# Reshaping a minibinder against a bacterial HNH protein

The starting design is a 74-residue minibinder that lays its first two helices and their connecting loop against the target, a bacterial HNH nuclease domain-containing protein.

Target: MSASKRRRVLDIIATDNTFERTDFRGREVWLGKCLHCNAHLMVDLNGDPISRATIEHIIPRTHGGTDALENLGLACARCNQGKGSRHDPRYNKDARAQELVARLQARRRERWRIPEAPDSED

Starting binder: QELSEAERAEISFRLMAEVYEYYADYKAKHGSVSRKIYKAFRKVYEAARKGNKTGDFDEALRLFEEFKELLASQ

Co-folded model of the target and the binder:
Amino acid sequence: MSASKRRRVLDIIATDNTFERTDFRGREVWLGKCLHCNAHLMVDLNGDPISRATIEHIIPRTHGGTDALENLGLACARCNQGKGSRHDPRYNKDARAQELVARLQARRRERWRIPEAPDSED
Amino acid sequence: QELSEAERAEISFRLMAEVYEYYADYKAKHGSVSRKIYKAFRKVYEAARKGNKTGDFDEALRLFEEFKELLASQ
């Protein structure tokens, strides 16, 4: 995964209150939750996914979604693969798609947090 | 003229996300942030939270402009 994508993963983690540093088999990792299904996601401290977490656009780019952090979250591979075709011109008109987007937007807002202070020695 | 609860929450969230983008871009370019920069970032964030409760975002907007000026001065 590219350095810019790793940085973006870390930006999402820094602003998502479900992600905590935890020890996993002697290794410190980020452990948090899929935006869609709440399954646990594991990411190393450099931003490389351990559990196949991927960047999720809440509103897909093909339907007007931006790369702004408010439109980004982390999703597990199963949920990312199950999102369906992004070519579908009717995606934004589908009532179920609209309800999903609204639910994900609300969840992203609810999980939002201020990042921790840099290199705090406490 | 008063903002609804939902409107305040949305404005607050957008402000917090936008100020974070400036902070994160600065951190990426310089490799780190000073305590001064982090404190200025946090002040904008807390003012945005206050605006969510009061409906008045003038302080958050003013502090955000000062934060951008601080970053540019580095």

The binder's first helix meets the target's charged Arg7, Arg8 and Asp11, as well as Leu69, Glu70 and Trp112. Its second helix follows the target loop from Trp112 to Pro118. All structures and changes in binding described here are computed predictions, not measurements.

Each mutant is made from, and compared with, the best design so far. Mutations always refer to the binder.

## 1. p.Ala28Tyr

What does a large aromatic side chain do at this first-helix position?

Result: Predicted binding is stronger, and the mutation is kept. Both residues rest against target Arg7, but a ring may cover the arginine better than a methyl group does. Elsewhere, binder Tyr45 loses its hydrogen bond to target Trp112.

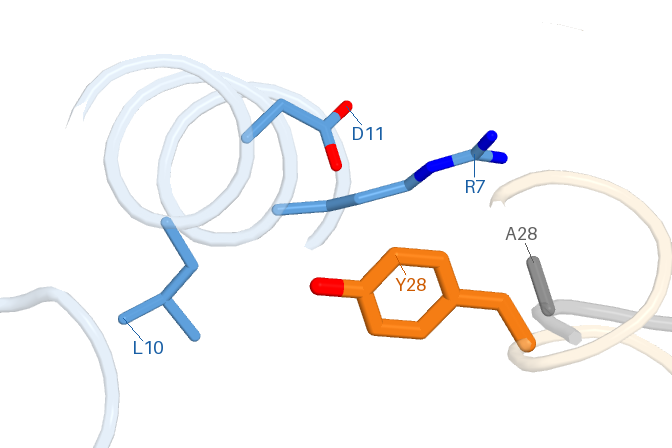
p.Ala28Tyr near target Arg7, Leu10 and Asp11, with the old side chain gray, the new one orange and target residues blue. The close-ups each come from a single predicted structure, whose polar contacts are dashed; the text counts only contacts that most of the models share.

## 2. p.Ala17Val

How does a branched side chain fare midway along the first helix?

Result: The modelled interface improves, so Val17 is carried forward alongside Tyr28. Alanine touches target Trp112; valine also reaches Glu70. Its extra methyl groups probably fill a small space between them.

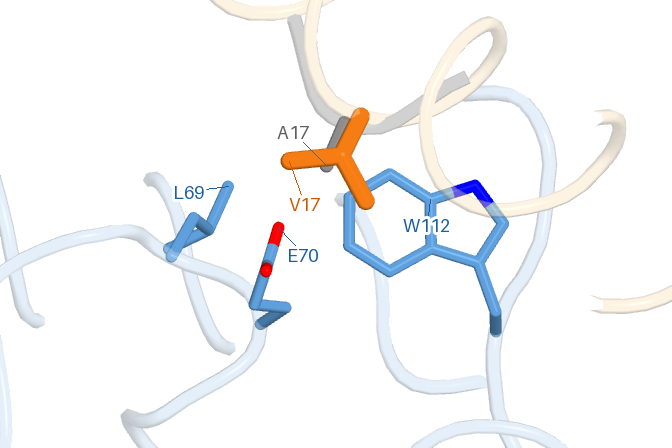
p.Ala17Val with target Leu69, Glu70 and Trp112.

## 3. p.Ser34Arg

What follows from adding positive charge to the binder's loop?

Result: Predicted binding is unchanged. Serine has no lasting target contact, and arginine only grazes Asp122 at the target's acidic tail. Opposite charges that hardly meet seem to offer little.

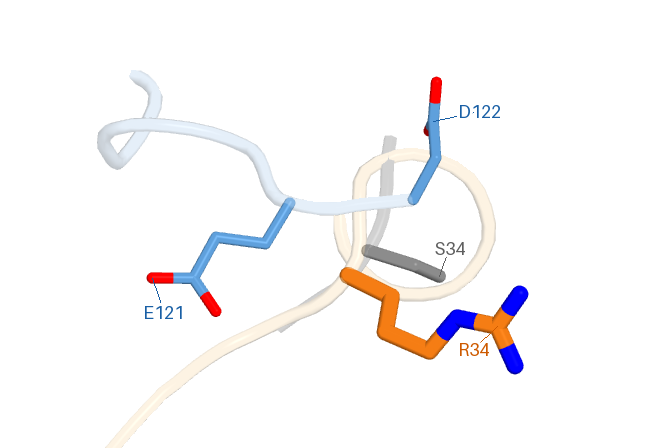
p.Ser34Arg with target Glu121 and Asp122.

## 4. p.Phe13Tyr

Does a hydroxyl on this first-helix ring matter?

Result: The mutant is predicted to bind about as well. Either ring lies against target Glu70, Arg109 and Trp112, and the hydroxyl gains no hydrogen bond. Binder Arg35 stops packing against target Asp122.

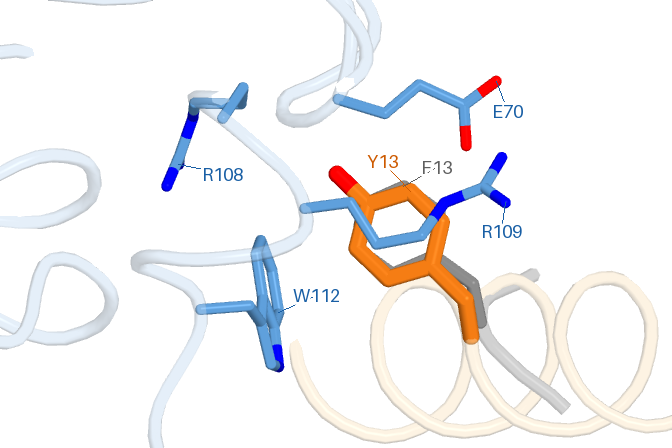
p.Phe13Tyr with target Glu70, Arg108, Arg109 and Trp112.

## 5. p.Asp25Lys

What happens when the charge facing target Arg7 is reversed?

Result: Predicted binding holds steady. Aspartate's salt bridge to Arg7 disappears, and lysine finds no regular partner. Binder Tyr28 may compensate, gaining hydrogen bonds to the target's Arg7 backbone and Asp11, and packing against the latter.

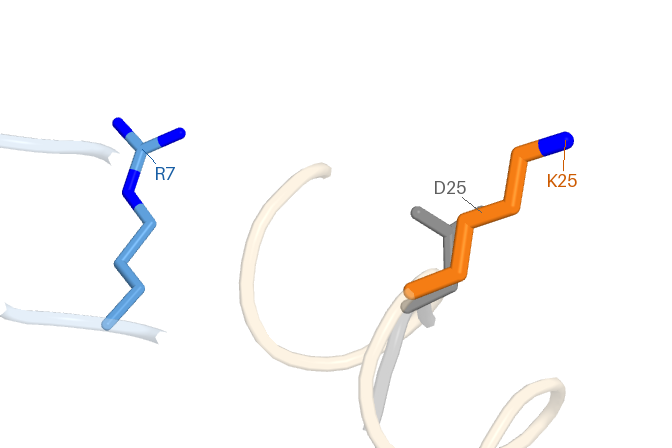
p.Asp25Lys with target Arg7.

## 6. p.Val33Ala

How does shortening this loop side chain affect the design?

Result: There is no clear change in predicted binding. Valine sits against target Pro118, which alanine only brushes, suggesting that this nonpolar contact contributes little.

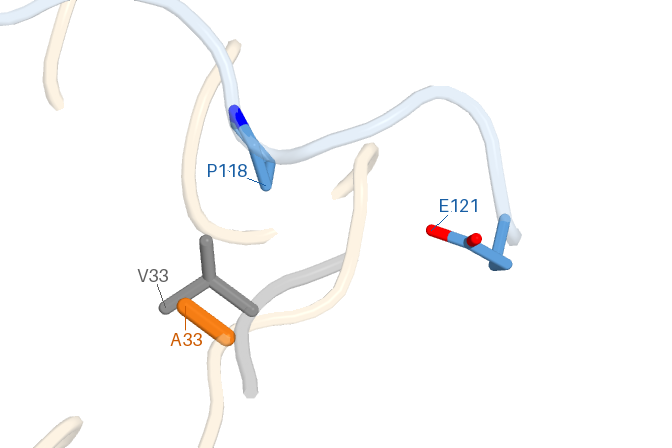
p.Val33Ala with target Pro118 and Glu121.

## 7. p.Met16Arg

What does a charge in the first helix do near target Trp112?

Result: Predicted binding stays level. Arginine can stack on a tryptophan ring, but here it only skims Trp112, as methionine does in the best design so far.

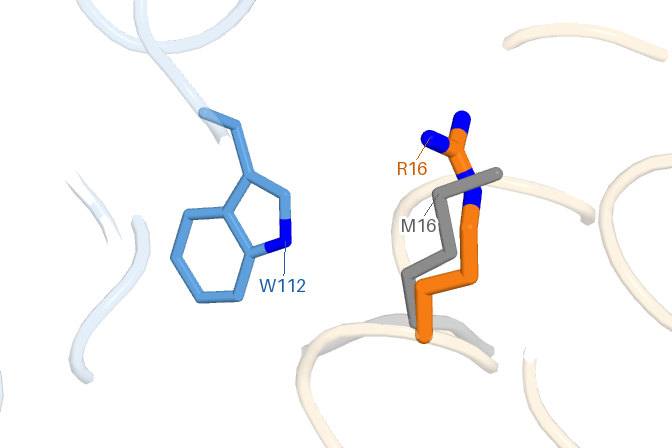
p.Met16Arg with target Trp112.

## 8. p.Tyr28His

How does a smaller, more polar ring compare at position 28?

Result: The modelled interface is about equally good, and Tyr28 stays. Histidine keeps the packing against target Arg7 and adds a hydrogen bond to it. Since both rings perform alike, covering Arg7 may matter more than bonding to it.

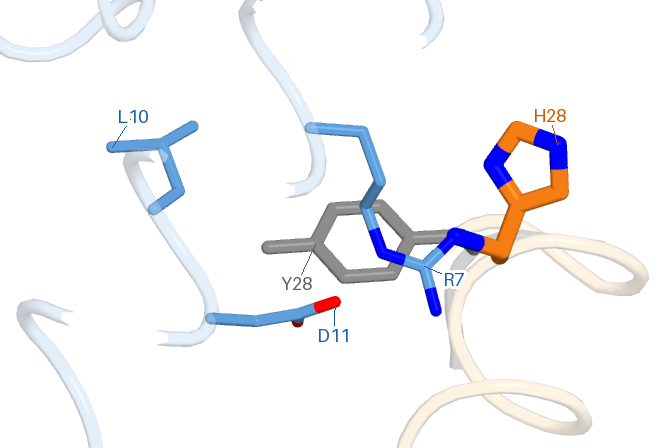
p.Tyr28His with target Arg7, Leu10 and Asp11.

## 9. p.Arg42Lys

Does the type of basic residue matter here on the second helix?

Result: Predicted binding is essentially the same. Both side chains lean on target Ile114, presumably through their hydrocarbon stems. Binder Arg35 no longer packs against target Asp122.

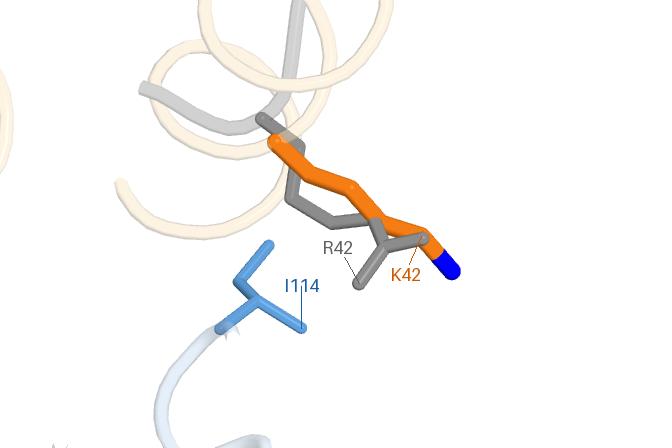
p.Arg42Lys with target Ile114.

## 10. p.Phe13Leu

What if position 13 is aliphatic rather than aromatic?

Result: Predicted binding is unchanged. Leucine retains phenylalanine's contacts with target Glu70, Arg109 and Trp112, so nonpolar bulk appears sufficient. The mutant also tolerates losing binder Glu10's salt bridge to target Arg109 and binder Arg35's packing on target Asp122.

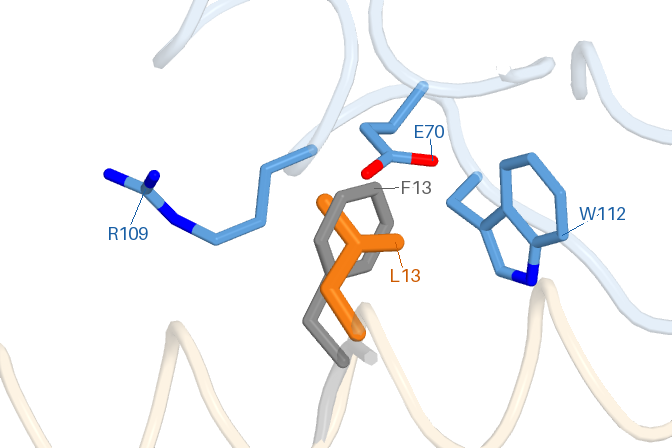
p.Phe13Leu with target Glu70, Arg109 and Trp112.

## 11. p.Ala24Arg

How does a long, basic side chain fare opposite the target's first helix?

Result: Predicted binding is weaker. Alanine lightly touches target Arg7 and Asp11, whereas arginine packs against Asp11 and forms a salt bridge with it. However, binder Glu21 and Asp25 lose their bridges to target Arg8 and Arg7, respectively, and binder Arg35 loses its packing on target Asp122. The added bulk and charge probably disturb the surrounding charge network.

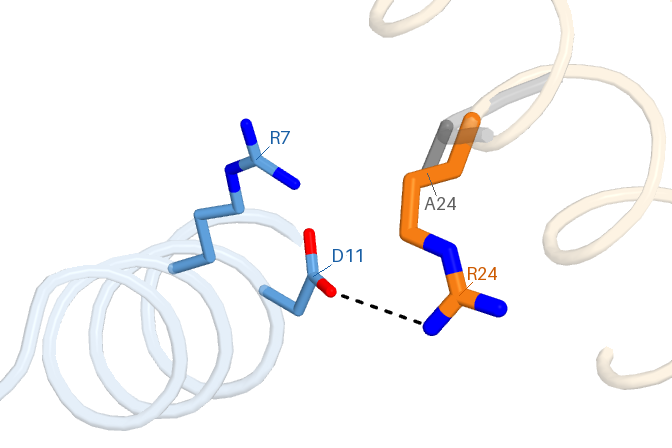
p.Ala24Arg with target Arg7 and Asp11.

## 12. p.Arg35Asn

What is the effect of removing the charge at the start of the second helix?

Result: The modelled interface neither improves nor deteriorates. Arginine packs against target Asp122 and forms a salt bridge with it; asparagine makes no consistent contact. A bridge to a possibly mobile chain end may be worth little.

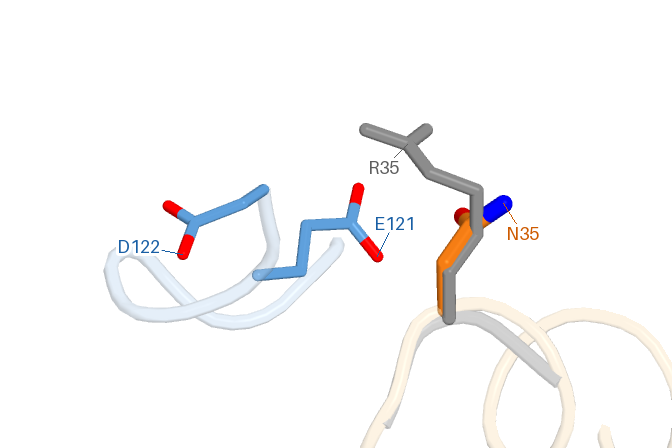
p.Arg35Asn with target Glu121 and Asp122.

## 13. p.Val17Trp

What does a much larger residue do at position 17?

Result: The modelled interface deteriorates. Tryptophan keeps valine's contacts with target Glu70 and Trp112 and extends to Ala68, but binder Glu10 now lies near the like-charged target Glu70. The ring may be too big for a space that suits valine, shifting the helix into this repulsion.

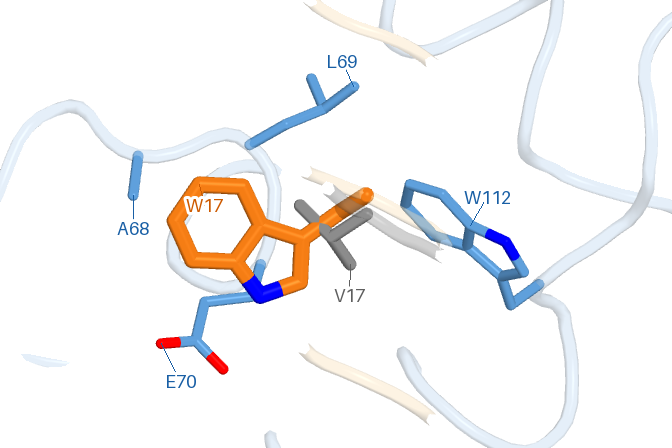
p.Val17Trp with target Ala68, Leu69, Glu70 and Trp112.

## 14. p.Arg35Gln

How does a longer neutral amide behave at position 35?

Result: Predicted binding is much as before. Glutamine gives up arginine's packing and salt bridge with target Asp122 and merely brushes Pro118, again suggesting that the bridge is dispensable.

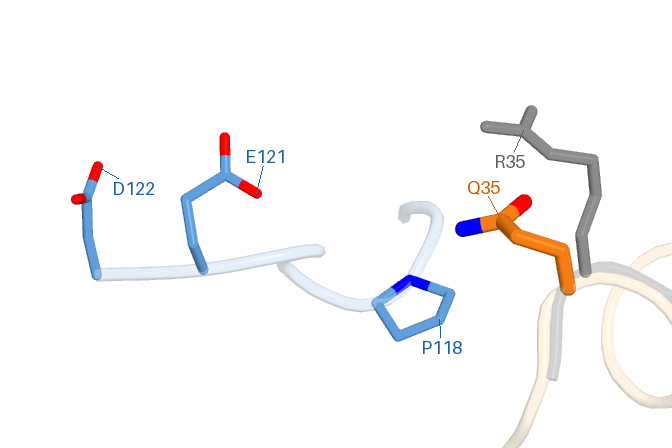
p.Arg35Gln with target Pro118, Glu121 and Asp122.

## 15. p.Arg35Val

And what about a short, nonpolar residue there?

Result: This mutation leaves predicted binding unchanged. Valine replaces the salt bridge to target Asp122 with a faint touch. The position seems indifferent to the chemistries tried.

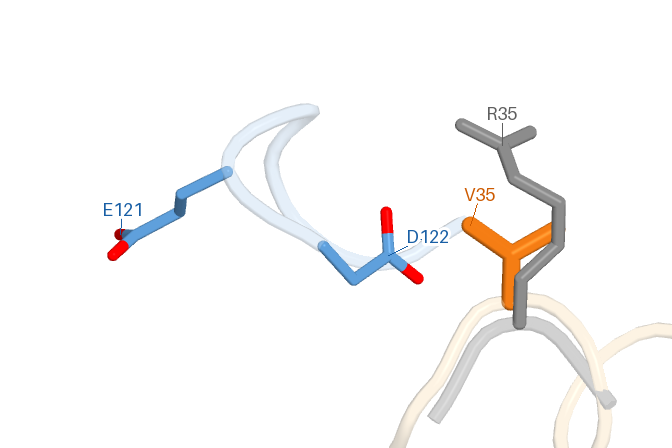
p.Arg35Val with target Glu121 and Asp122.

## 16. p.Arg42Leu

Does charge matter at position 42?

Result: No clear difference in predicted binding emerges. Leucine meets target Ile114 as arginine and lysine do, so hydrocarbon contact seems enough. Binder Phe41 and Arg35 stop packing against target Ile114 and Asp122, respectively.

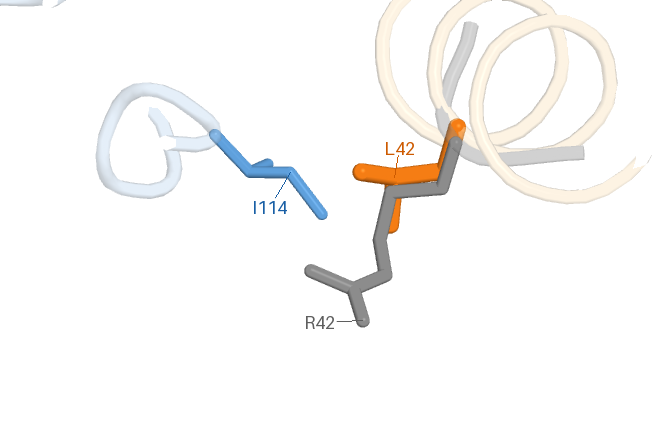
p.Arg42Leu with target Ile114.

## 17. p.Tyr45Asn

What happens when a small amide replaces this second-helix ring?

Result: Predicted binding is improved, and the mutation is kept. Tyrosine lies against target Trp112 and Ile114, while asparagine keeps only Ile114; binder Arg35 also loses its packing on target Asp122. These contacts do not explain the gain, though a smaller residue might let the helix settle more comfortably.

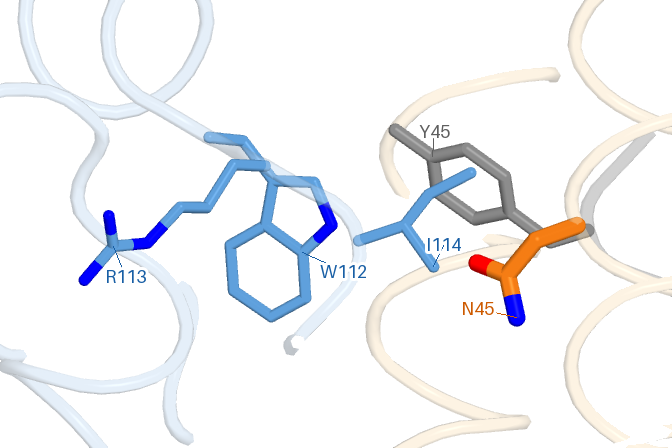
p.Tyr45Asn with target Trp112, Arg113 and Ile114.

## The final design

The best design overall carries p.Ala17Val + p.Ala28Tyr + p.Tyr45Asn. Its predicted binding is far stronger than the starting design's, and its interface is modelled with confidence.

Final binder: QELSEAERAEISFRLMVEVYEYYADYKYKHGSVSRKIYKAFRKVNEAARKGNKTGDFDEALRLFEEFKELLASQ

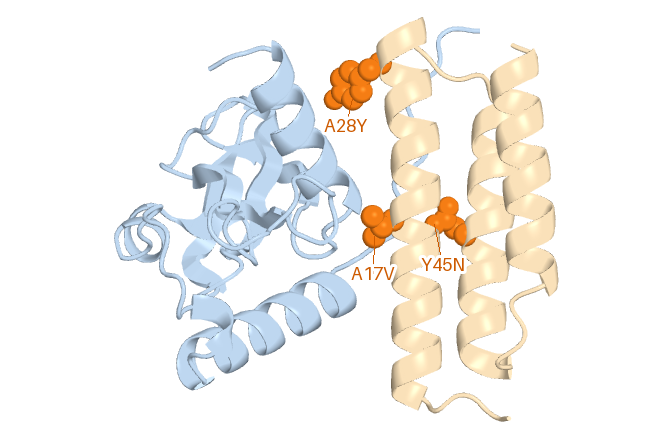
The final complex, with the target pale blue, the binder pale orange and side chains that differ from the start as orange spheres.

## What this target wants

On the binder's first helix, the predictions favor nonpolar packing around target Trp112: a ring or leucine at 13, and valine rather than alanine or tryptophan at 17. They also favor a ring at 28, tyrosine or histidine, against target Arg7. On the second helix they prefer asparagine to tyrosine at 45, while arginine, lysine and leucine at 42 all suit target Ile114.

Several other binder residues carry the modelled interface but are never mutated, so their requirements remain untested. Tyr20 hydrogen-bonds to target Asp11 and packs widely, and Glu21 pairs with target Arg8 and the Leu69 backbone. Tyr38 hydrogen-bonds to the target backbone at Pro115 and Ala117, while Phe41 and Arg49 rest on target Pro115 and Ile114, respectively.

Binder positions 16, 25 and 33 to 35 tolerate the substitutions tried, and charge pairing with the target's acidic tail brings no clear predicted benefit. The predictions argue against overfilling position 17, and against arginine at 24, where a new salt bridge comes at the expense of its neighbours.